# Fitting a helical minibinder to a PTS sugar transporter subunit IIA

The site on this target, a PTS sugar transporter subunit IIA from Hyphomicrobiales, posed a problem of mixed chemistry. Leucines, valines and alanines lay among several arginines and a histidine, so a binder had to cover nonpolar surface while accommodating groups that are costly to strip of water.

Target sequence: MKQTVIIRISDLLTPQDIEVNLDVPTKSEALDHLASRASAALGIDKAGILSKLHAREALGSTGVGSGVALPHSADVAINAAISCGETDTPVRPYVALARLARPVEFDALDTMPVDIVFLMLTPKGNTAEALRILAAAARILRSPRFCAALRKASTGSEAYAALVDEELFSGPSGDGTRRVA

The 93-residue minibinder that served as the first working design: MSEKIEKEVKKYIKVAETDNPEDFFDLAFFALVNPEDKEVVKMVAEAFLERIEKVEDEEVYEEYIEVAEELIEQIPGMEEYEKEVEKIKEKRQ

Predicted starting complex, target first:
Amino acid sequence: MKQTVIIRISDLLTPQDIEVNLDVPTKSEALDHLASRASAALGIDKAGILSKLHAREALGSTGVGSGVALPHSADVAINAAISCGETDTPVRPYVALARLARPVEFDALDTMPVDIVFLMLTPKGNTAEALRILAAAARILRSPRFCAALRKASTGSEAYAALVDEELFSGPSGDGTRRVA
Amino acid sequence: MSEKIEKEVKKYIKVAETDNPEDFFDLAFFALVNPEDKEVVKMVAEAFLERIEKVEDEEVYEEYIEVAEELIEQIPGMEEYEKEVEKIKEKRQ
Repeated sequence: MKQTVIIRISDLLTPQDIEVNLDVPTKSEALDHLASRASAALGIDKAGILSKLHAREALGSTGVGSGVALPHSADVAINAAISCGETDTPVRPYVALARLARPVEFDALDTMPVDIVFLMLTPKGNTAEALRILAAAARILRSPRFCAALRKASTGSEAYAALVDEELFSGPSGDGTRRVA
Repeated sequence: MSEKIEKEVKKYIKVAETDNPEDFFDLAFFALVNPEDKEVVKMVAEAFLERIEKVEDEEVYEEYIEVAEELIEQIPGMEEYEKEVEKIKEKRQ
């Protein structure tokens, strides 16, 4: 019998990785901004990140509905950052969360504009962890309670507290109640 | 919405006929973000089984199995597909 691996999004990011009231007019500018922040955080080339994000979105929008998008890309420049010298430690996916100041067109599956964006950049060879993170993010972002709190947040710290509260409320225990959007 | 999701899934099923693990990951994406859409989940799971049986490259196979098993773990009601994945693993060894 396989054990379920439990991912807490709050363990993967800090309040600095959550941006509220991000004022961008388009999907392209939202992705540009998030790539810029990822580049700064990881110390790697922004253009490479942005190119991979655009290539993934071109296959089909990651706007999954109810104002939420989950842009992601595998084999991002993170491998380049870890390929210098010898390392035994796998590089973890990079994640960031943004609540936009206003919804933008994202070609989402439900045709609604997006105001919540969860970015994930995955290093090469980290597929299982990336899937666990994506599933956890999708699950928590289906929660109307969490999305409402995120939309009301005034700071990254408030958004982070809401994330922690939601993970405690809807926990993965057998007695917990799962939230769906 | 389900009709639009089904169209996107069909597009990715055609792409997943290649041996590119990133495209297979993105096929799993649709089931993971729409776990309550039983038709989408079924389409994705069936495409996974078909591709896992066909793939010859051992590294790609192992990655496909990891994706399939994670999909089974994350989506309720996948016991039937779990049994099919185990049959494939036994056949291949």

All structures and effects described here came from a model's predictions of the interface, not from measurement.

## 1. Positions 12 and 29

The first trial put isoleucine in place of binder Tyr12, which touched target Leu59, and glutamate in place of Phe29, which reached from helix 2 to target Thr62, Val64, Leu70, His72 and Leu134. Computed binding went down. Ile12 made no stable contact, and Glu29 paired with target Arg56 but left Thr62, Val64 and Leu70. A carboxylate probably suited this largely nonpolar pocket poorly.

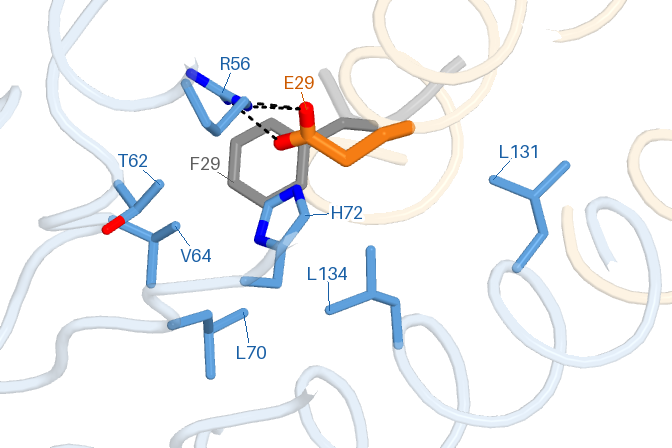
Glutamate (orange) in place of Phe29 (gray), with target residues including Arg56, His72 and Leu134 (blue). Each close-up shows one of several predicted models, with close polar atoms joined by dashes; the text counts only contacts that most of the models share.

## 2. Positions 1 and 74

Tyrosine went in place of Met1, which touched target Asp110, and glutamate in place of Gln74, which met target Ala135 and hydrogen-bonded to Arg139 from helix 4. This variant was predicted to bind worse. Both positions kept their partners and Glu74 formed a salt bridge with Arg139, so the contacts did not explain the decline.

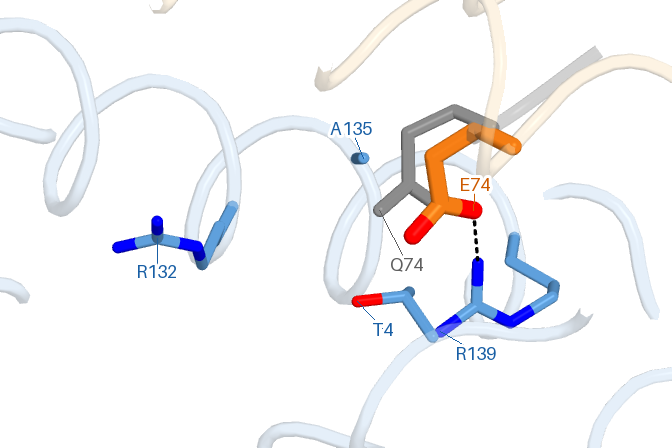
Glutamate in place of Gln74, near target Ala135 and Arg139.

## 3. Position 26

Asparagine was tried in place of Asp26, a helix 2 residue salt-bridged to target Arg56 and hydrogen-bonded to His72. Computed binding held roughly steady, and the replacement was not kept. Asn26 lost His72 but hydrogen-bonded to Arg56, suggesting that a neutral polar group could serve here.

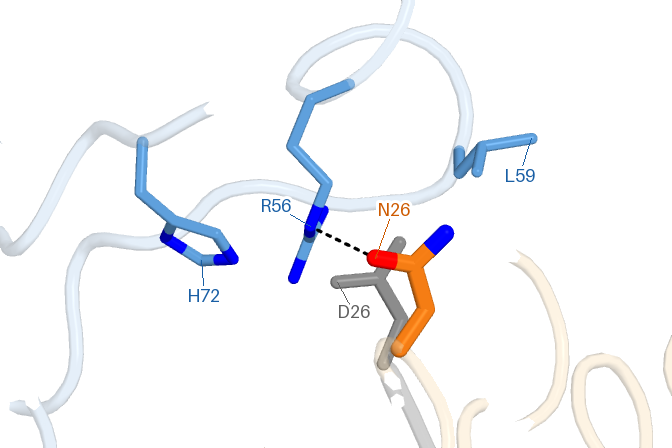
Asparagine in place of Asp26, beside target Arg56 and His72.

## 4. Positions 5 and 29

This trial combined glycine in place of Ile5, which rested on target Leu109, with isoleucine in place of the pocket residue Phe29. Computed binding fell. Gly5 hardly reached Leu109, and Ile29 retained only target His72 and Leu134. Poorer pocket filling or a glycine-loosened helix 1 could have been responsible.

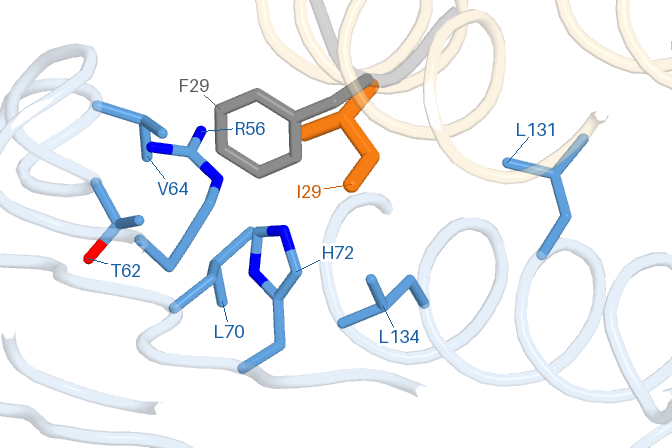
Isoleucine in place of Phe29, with target Val64, Leu70, His72 and Leu134.

## 5. Position 66

Proline went in place of Glu66, which grazed target Ala128 from helix 4. The variant was predicted to bind about as well and was set aside. Pro66 was equally peripheral, although binder Glu63 lost its hold on target Thr127, a contact that thus appeared dispensable.

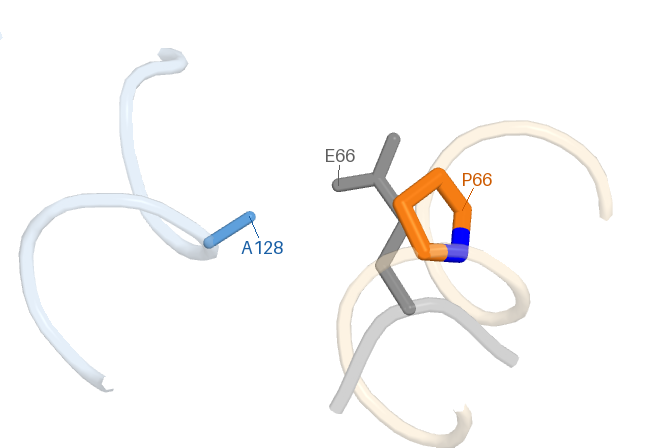
Proline in place of Glu66, near target Ala128.

## 6. Position 69

Further along helix 4, tyrosine was put in place of Glu69, which had no lasting target contact. Computed binding was essentially unchanged, and the working design stood. Binder Lys4 gained a hydrogen bond to the backbone of target Leu109, but Tyr69 found no partner, probably because it lay outside the interface.

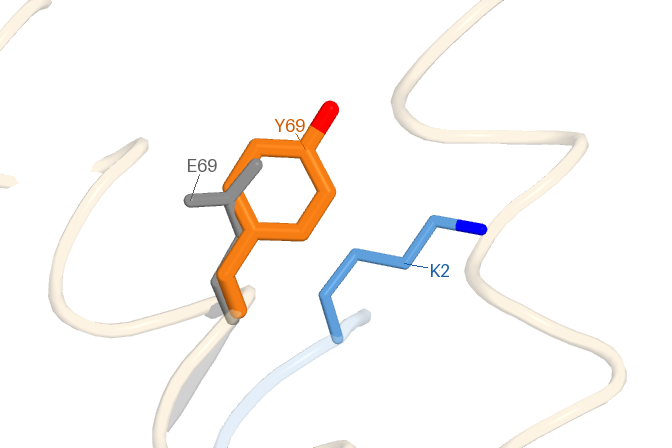
Tyrosine in place of Glu69, with target Lys2.

## 7. Positions 32 and 70

Lysine in place of Leu32 accompanied leucine in place of Glu70. Both original residues lay against target Leu131; Leu32 also touched target Ala135, and Glu70 formed a salt bridge with target Arg132. Computed binding went down sharply. No reliable arrangement of the complex emerged, so new contacts could not be read. Placing a charge on nonpolar surface while removing an ion pair was a plausible cause.

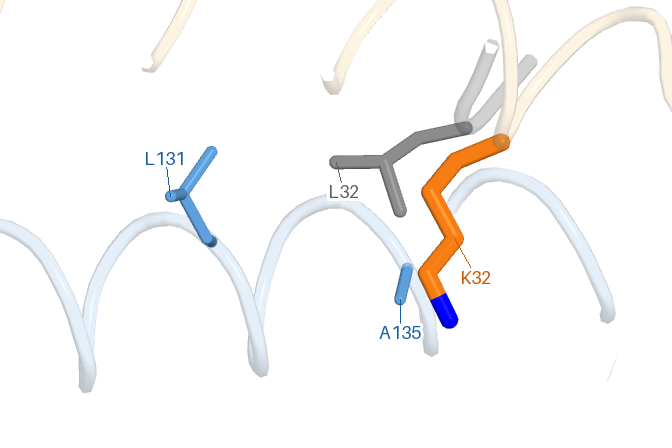
Lysine in place of Leu32, with target Leu131 and Ala135.

## 8. Positions 29, 66 and 70

Methionine was placed in the pocket instead of Phe29, with arginine in place of the peripheral Glu66 and glutamine in place of Glu70, the partner of target Arg132. The combination was predicted to bind worse. Met29 held only target His72 and Leu134, Arg66 leaned on Ala128, and Gln70 touched Arg132 without a salt bridge. Repeated losses on replacing Phe29 suggested that its ring mattered, although it was never replaced alone.

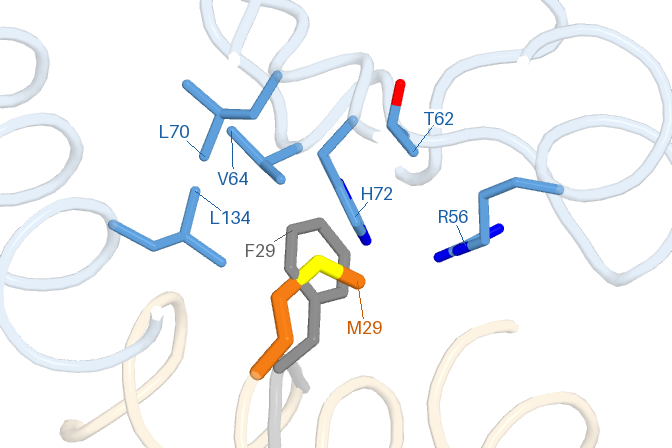
Methionine in place of Phe29, with target Val64, Leu70, His72 and Leu134.

## 9. Positions 25, 33 and 77

Valine went in place of Phe25, which spanned target His72, Met120, Thr127, Ala130, Leu131 and Leu134 from helix 2. With it came isoleucine in place of Val33, beside target Val64, and aspartate in place of the noncontacting Gly77. Computed binding scarcely moved, and none was retained. Ile33 still met Val64, while Val25 kept only Thr127 and Ala130. Despite its broad reach, this ring seemed replaceable.

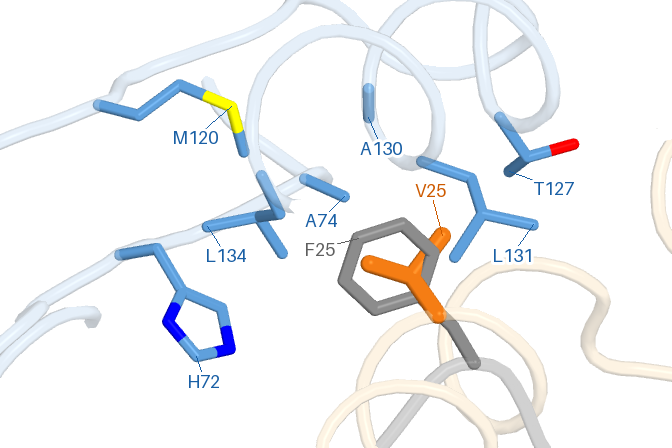
Valine in place of Phe25, with target Thr127, Ala130, Leu131 and Leu134.

## 10. Position 5

On helix 1, valine was tried in place of Ile5, a neighbour of target Leu109. Predicted binding stayed about level, and isoleucine remained. Val5 preserved the contact, so the missing carbon apparently contributed little.

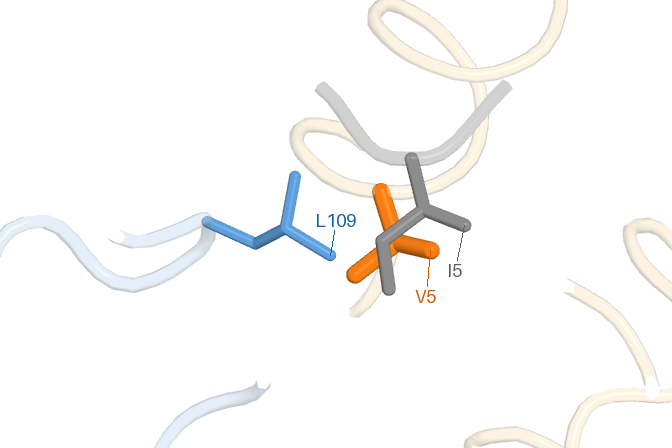
Valine in place of Ile5, beside target Leu109.

## 11. Positions 35 and 67

Aspartate went in place of Pro35, a loop residue against target Arg142, and lysine in place of Val67, which touched target Thr127 and Leu131 from helix 4. Computed binding went up, making this the working design. Asp35 formed a salt bridge with Arg142, while Lys67 kept valine's partners. Binder Glu8 and Phe30 also took over from Ile5 against target Leu109. The ion pair was a likely benefit, though this trial could not separate the replacements.

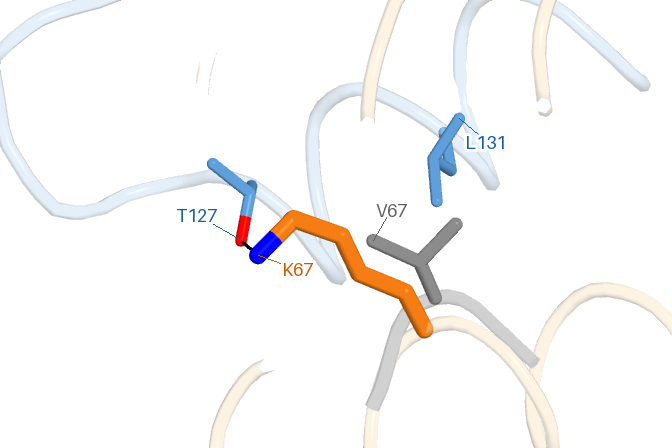
Lysine in place of Val67, beside target Thr127 and Leu131.

## 12. Positions 20, 25 and 32

This trial put aspartate in place of the noncontacting Asn20, valine in place of Phe25, then against target His72, Ala130, Leu131 and Leu134, and isoleucine in place of Leu32, against target Ala135. The result was predicted to bind worse. Val25 touched only target Ala74 and Thr127, Ile32 added Leu131, and binder Lys11 and Tyr12 lost hydrogen bonds to the target. Because Val25 had been tolerated earlier, its companions or the changed background probably contributed.

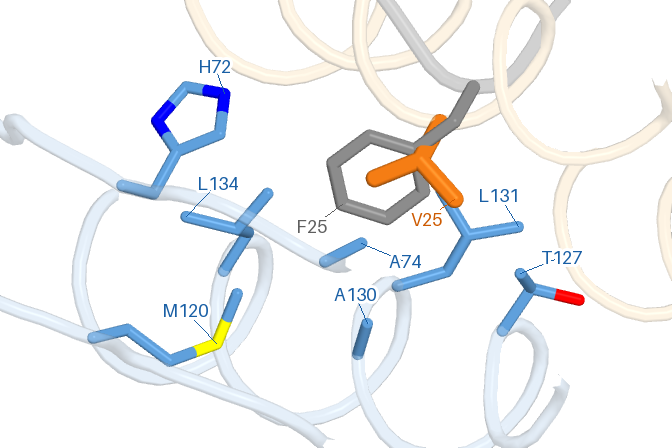
Valine in place of Phe25, with target His72, Ala74, Thr127 and Leu134.

## 13. Position 67

Valine was put back in place of Lys67, which lay along target Thr127 and Leu131. Computed binding rose, and the replacement was adopted. Val67 only brushed those residues, while binder Leu32 gained a backbone hydrogen bond to target Arg142. Removing a charge beside Leu131 may have helped. The working design now differed from the start only by Asp35, which tied the earlier gain to that residue.

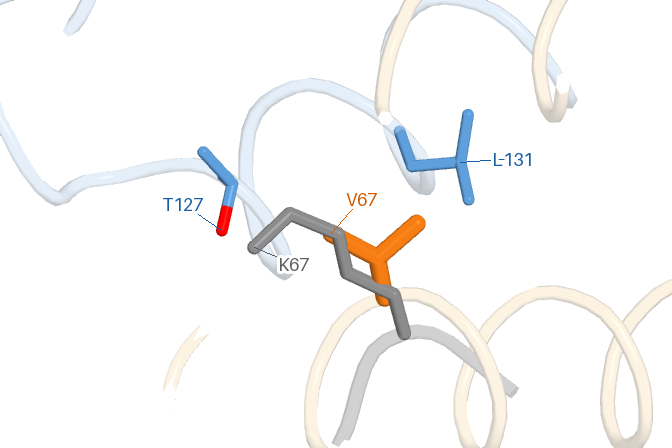
Valine in place of Lys67, beside target Thr127 and Leu131.

## 14. Positions 12, 22 and 70

Methionine went in place of Tyr12, which touched target Leu59 and hydrogen-bonded to Arg56 and the Gly60 backbone. It was joined by alanine in place of Glu22, beside target Ala74 and Asp75, and aspartate in place of Glu70, against target Leu131 and Arg132. The variant was predicted to bind far worse. Met12 and Ala22 made only glancing contacts, and Asp70 kept the salt bridge but lost Leu131. Glutamate's length may therefore have mattered, although any of the replacements could have contributed.

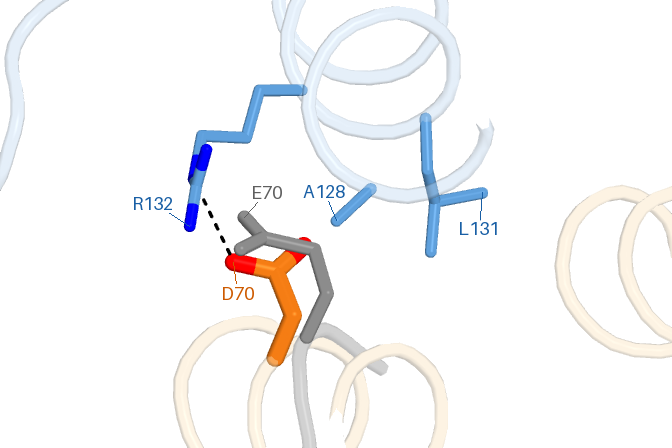
Aspartate in place of Glu70, near target Leu131 and Arg132.

## 15. Positions 4 and 12

Helix 1 received asparagine in place of Lys4, which hydrogen-bonded to the target's Leu109 backbone, and lysine in place of Tyr12, the partner of target Arg56, Leu59 and Gly60. Computed binding changed little, and neither was kept. Both new residues merely skimmed the target, while binder Glu66 gained contacts with target Thr127 and Ala128. Either these compensated or the lost hydrogen bonds were worth little.

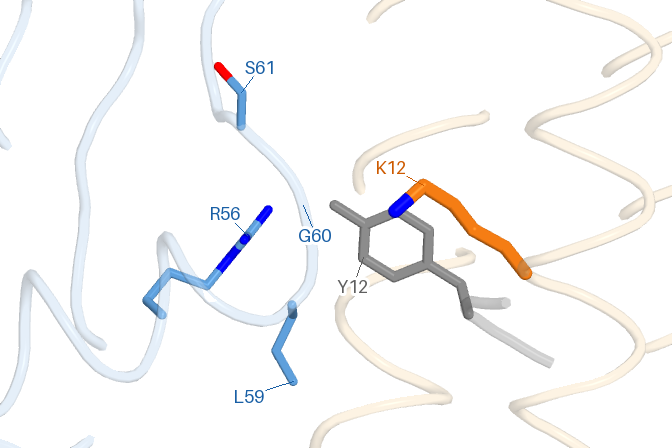
Lysine in place of Tyr12, with target Arg56, Leu59 and Gly60.

## 16. Positions 11, 25 and 66

Arginine went in place of Lys11, which hydrogen-bonded to the target's Leu59 backbone. Alongside came methionine in place of Phe25, against target Thr127, Ala130, Leu131 and Leu134, and aspartate in place of Glu66, which grazed Thr127. Computed binding went up, and all were carried forward. Arg11 kept the hydrogen bond, Met25 retained every partner except Ala130, and Asp66 stayed peripheral. Binder Phe29 gained target Val64 and Leu131, perhaps because flexible methionine gave it room, but no single replacement could be credited.

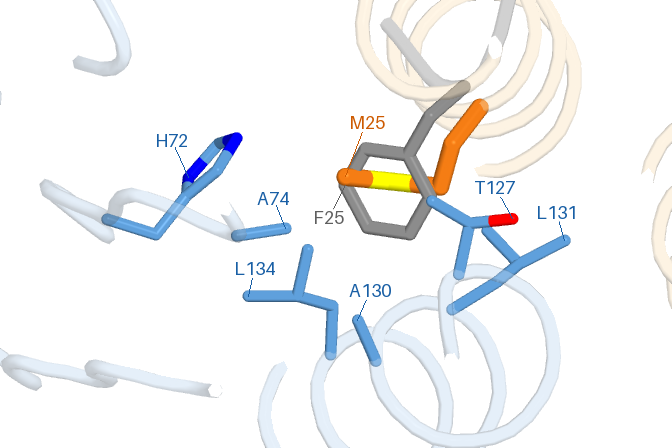
Methionine in place of Phe25, with target Thr127, Leu131 and Leu134.

## What the predictions favored

The best design carried Arg11, Met25, Asp35 and Asp66. It was predicted to bind far better than the start, with a confidently modelled interface.

Final sequence: MSEKIEKEVKRYIKVAETDNPEDFMDLAFFALVNDEDKEVVKMVAEAFLERIEKVEDEEVYEEYIDVAEELIEQIPGMEEYEKEVEKIKEKRQ

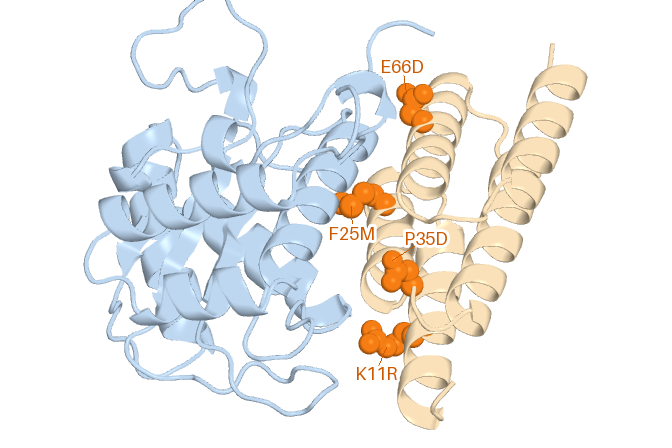
The final complex, with the target pale blue, the binder pale orange and side chains that differ from the start as orange spheres.

The predictions favored a nonpolar face on binder helix 2, with aromatic Phe29 in the pocket around target Leu70, His72 and Leu134, supported by Met25, Leu32 and Val33. Around it, acidic side chains met the target's arginines: Asp35 at Arg142, the best-supported gain; Glu70 at Arg132; and Asp26 at Arg56, where asparagine also served. Binder positions 66 and 69 tolerated change.

Lysine was disfavored relative to valine at binder position 67, and a new salt bridge did not guarantee improvement, as the Glu29 and Glu74 variants showed. Every variant that replaced Phe29, Leu32 or Glu70 lowered computed binding, always alongside other replacements, so the predictions favored leaving these residues intact.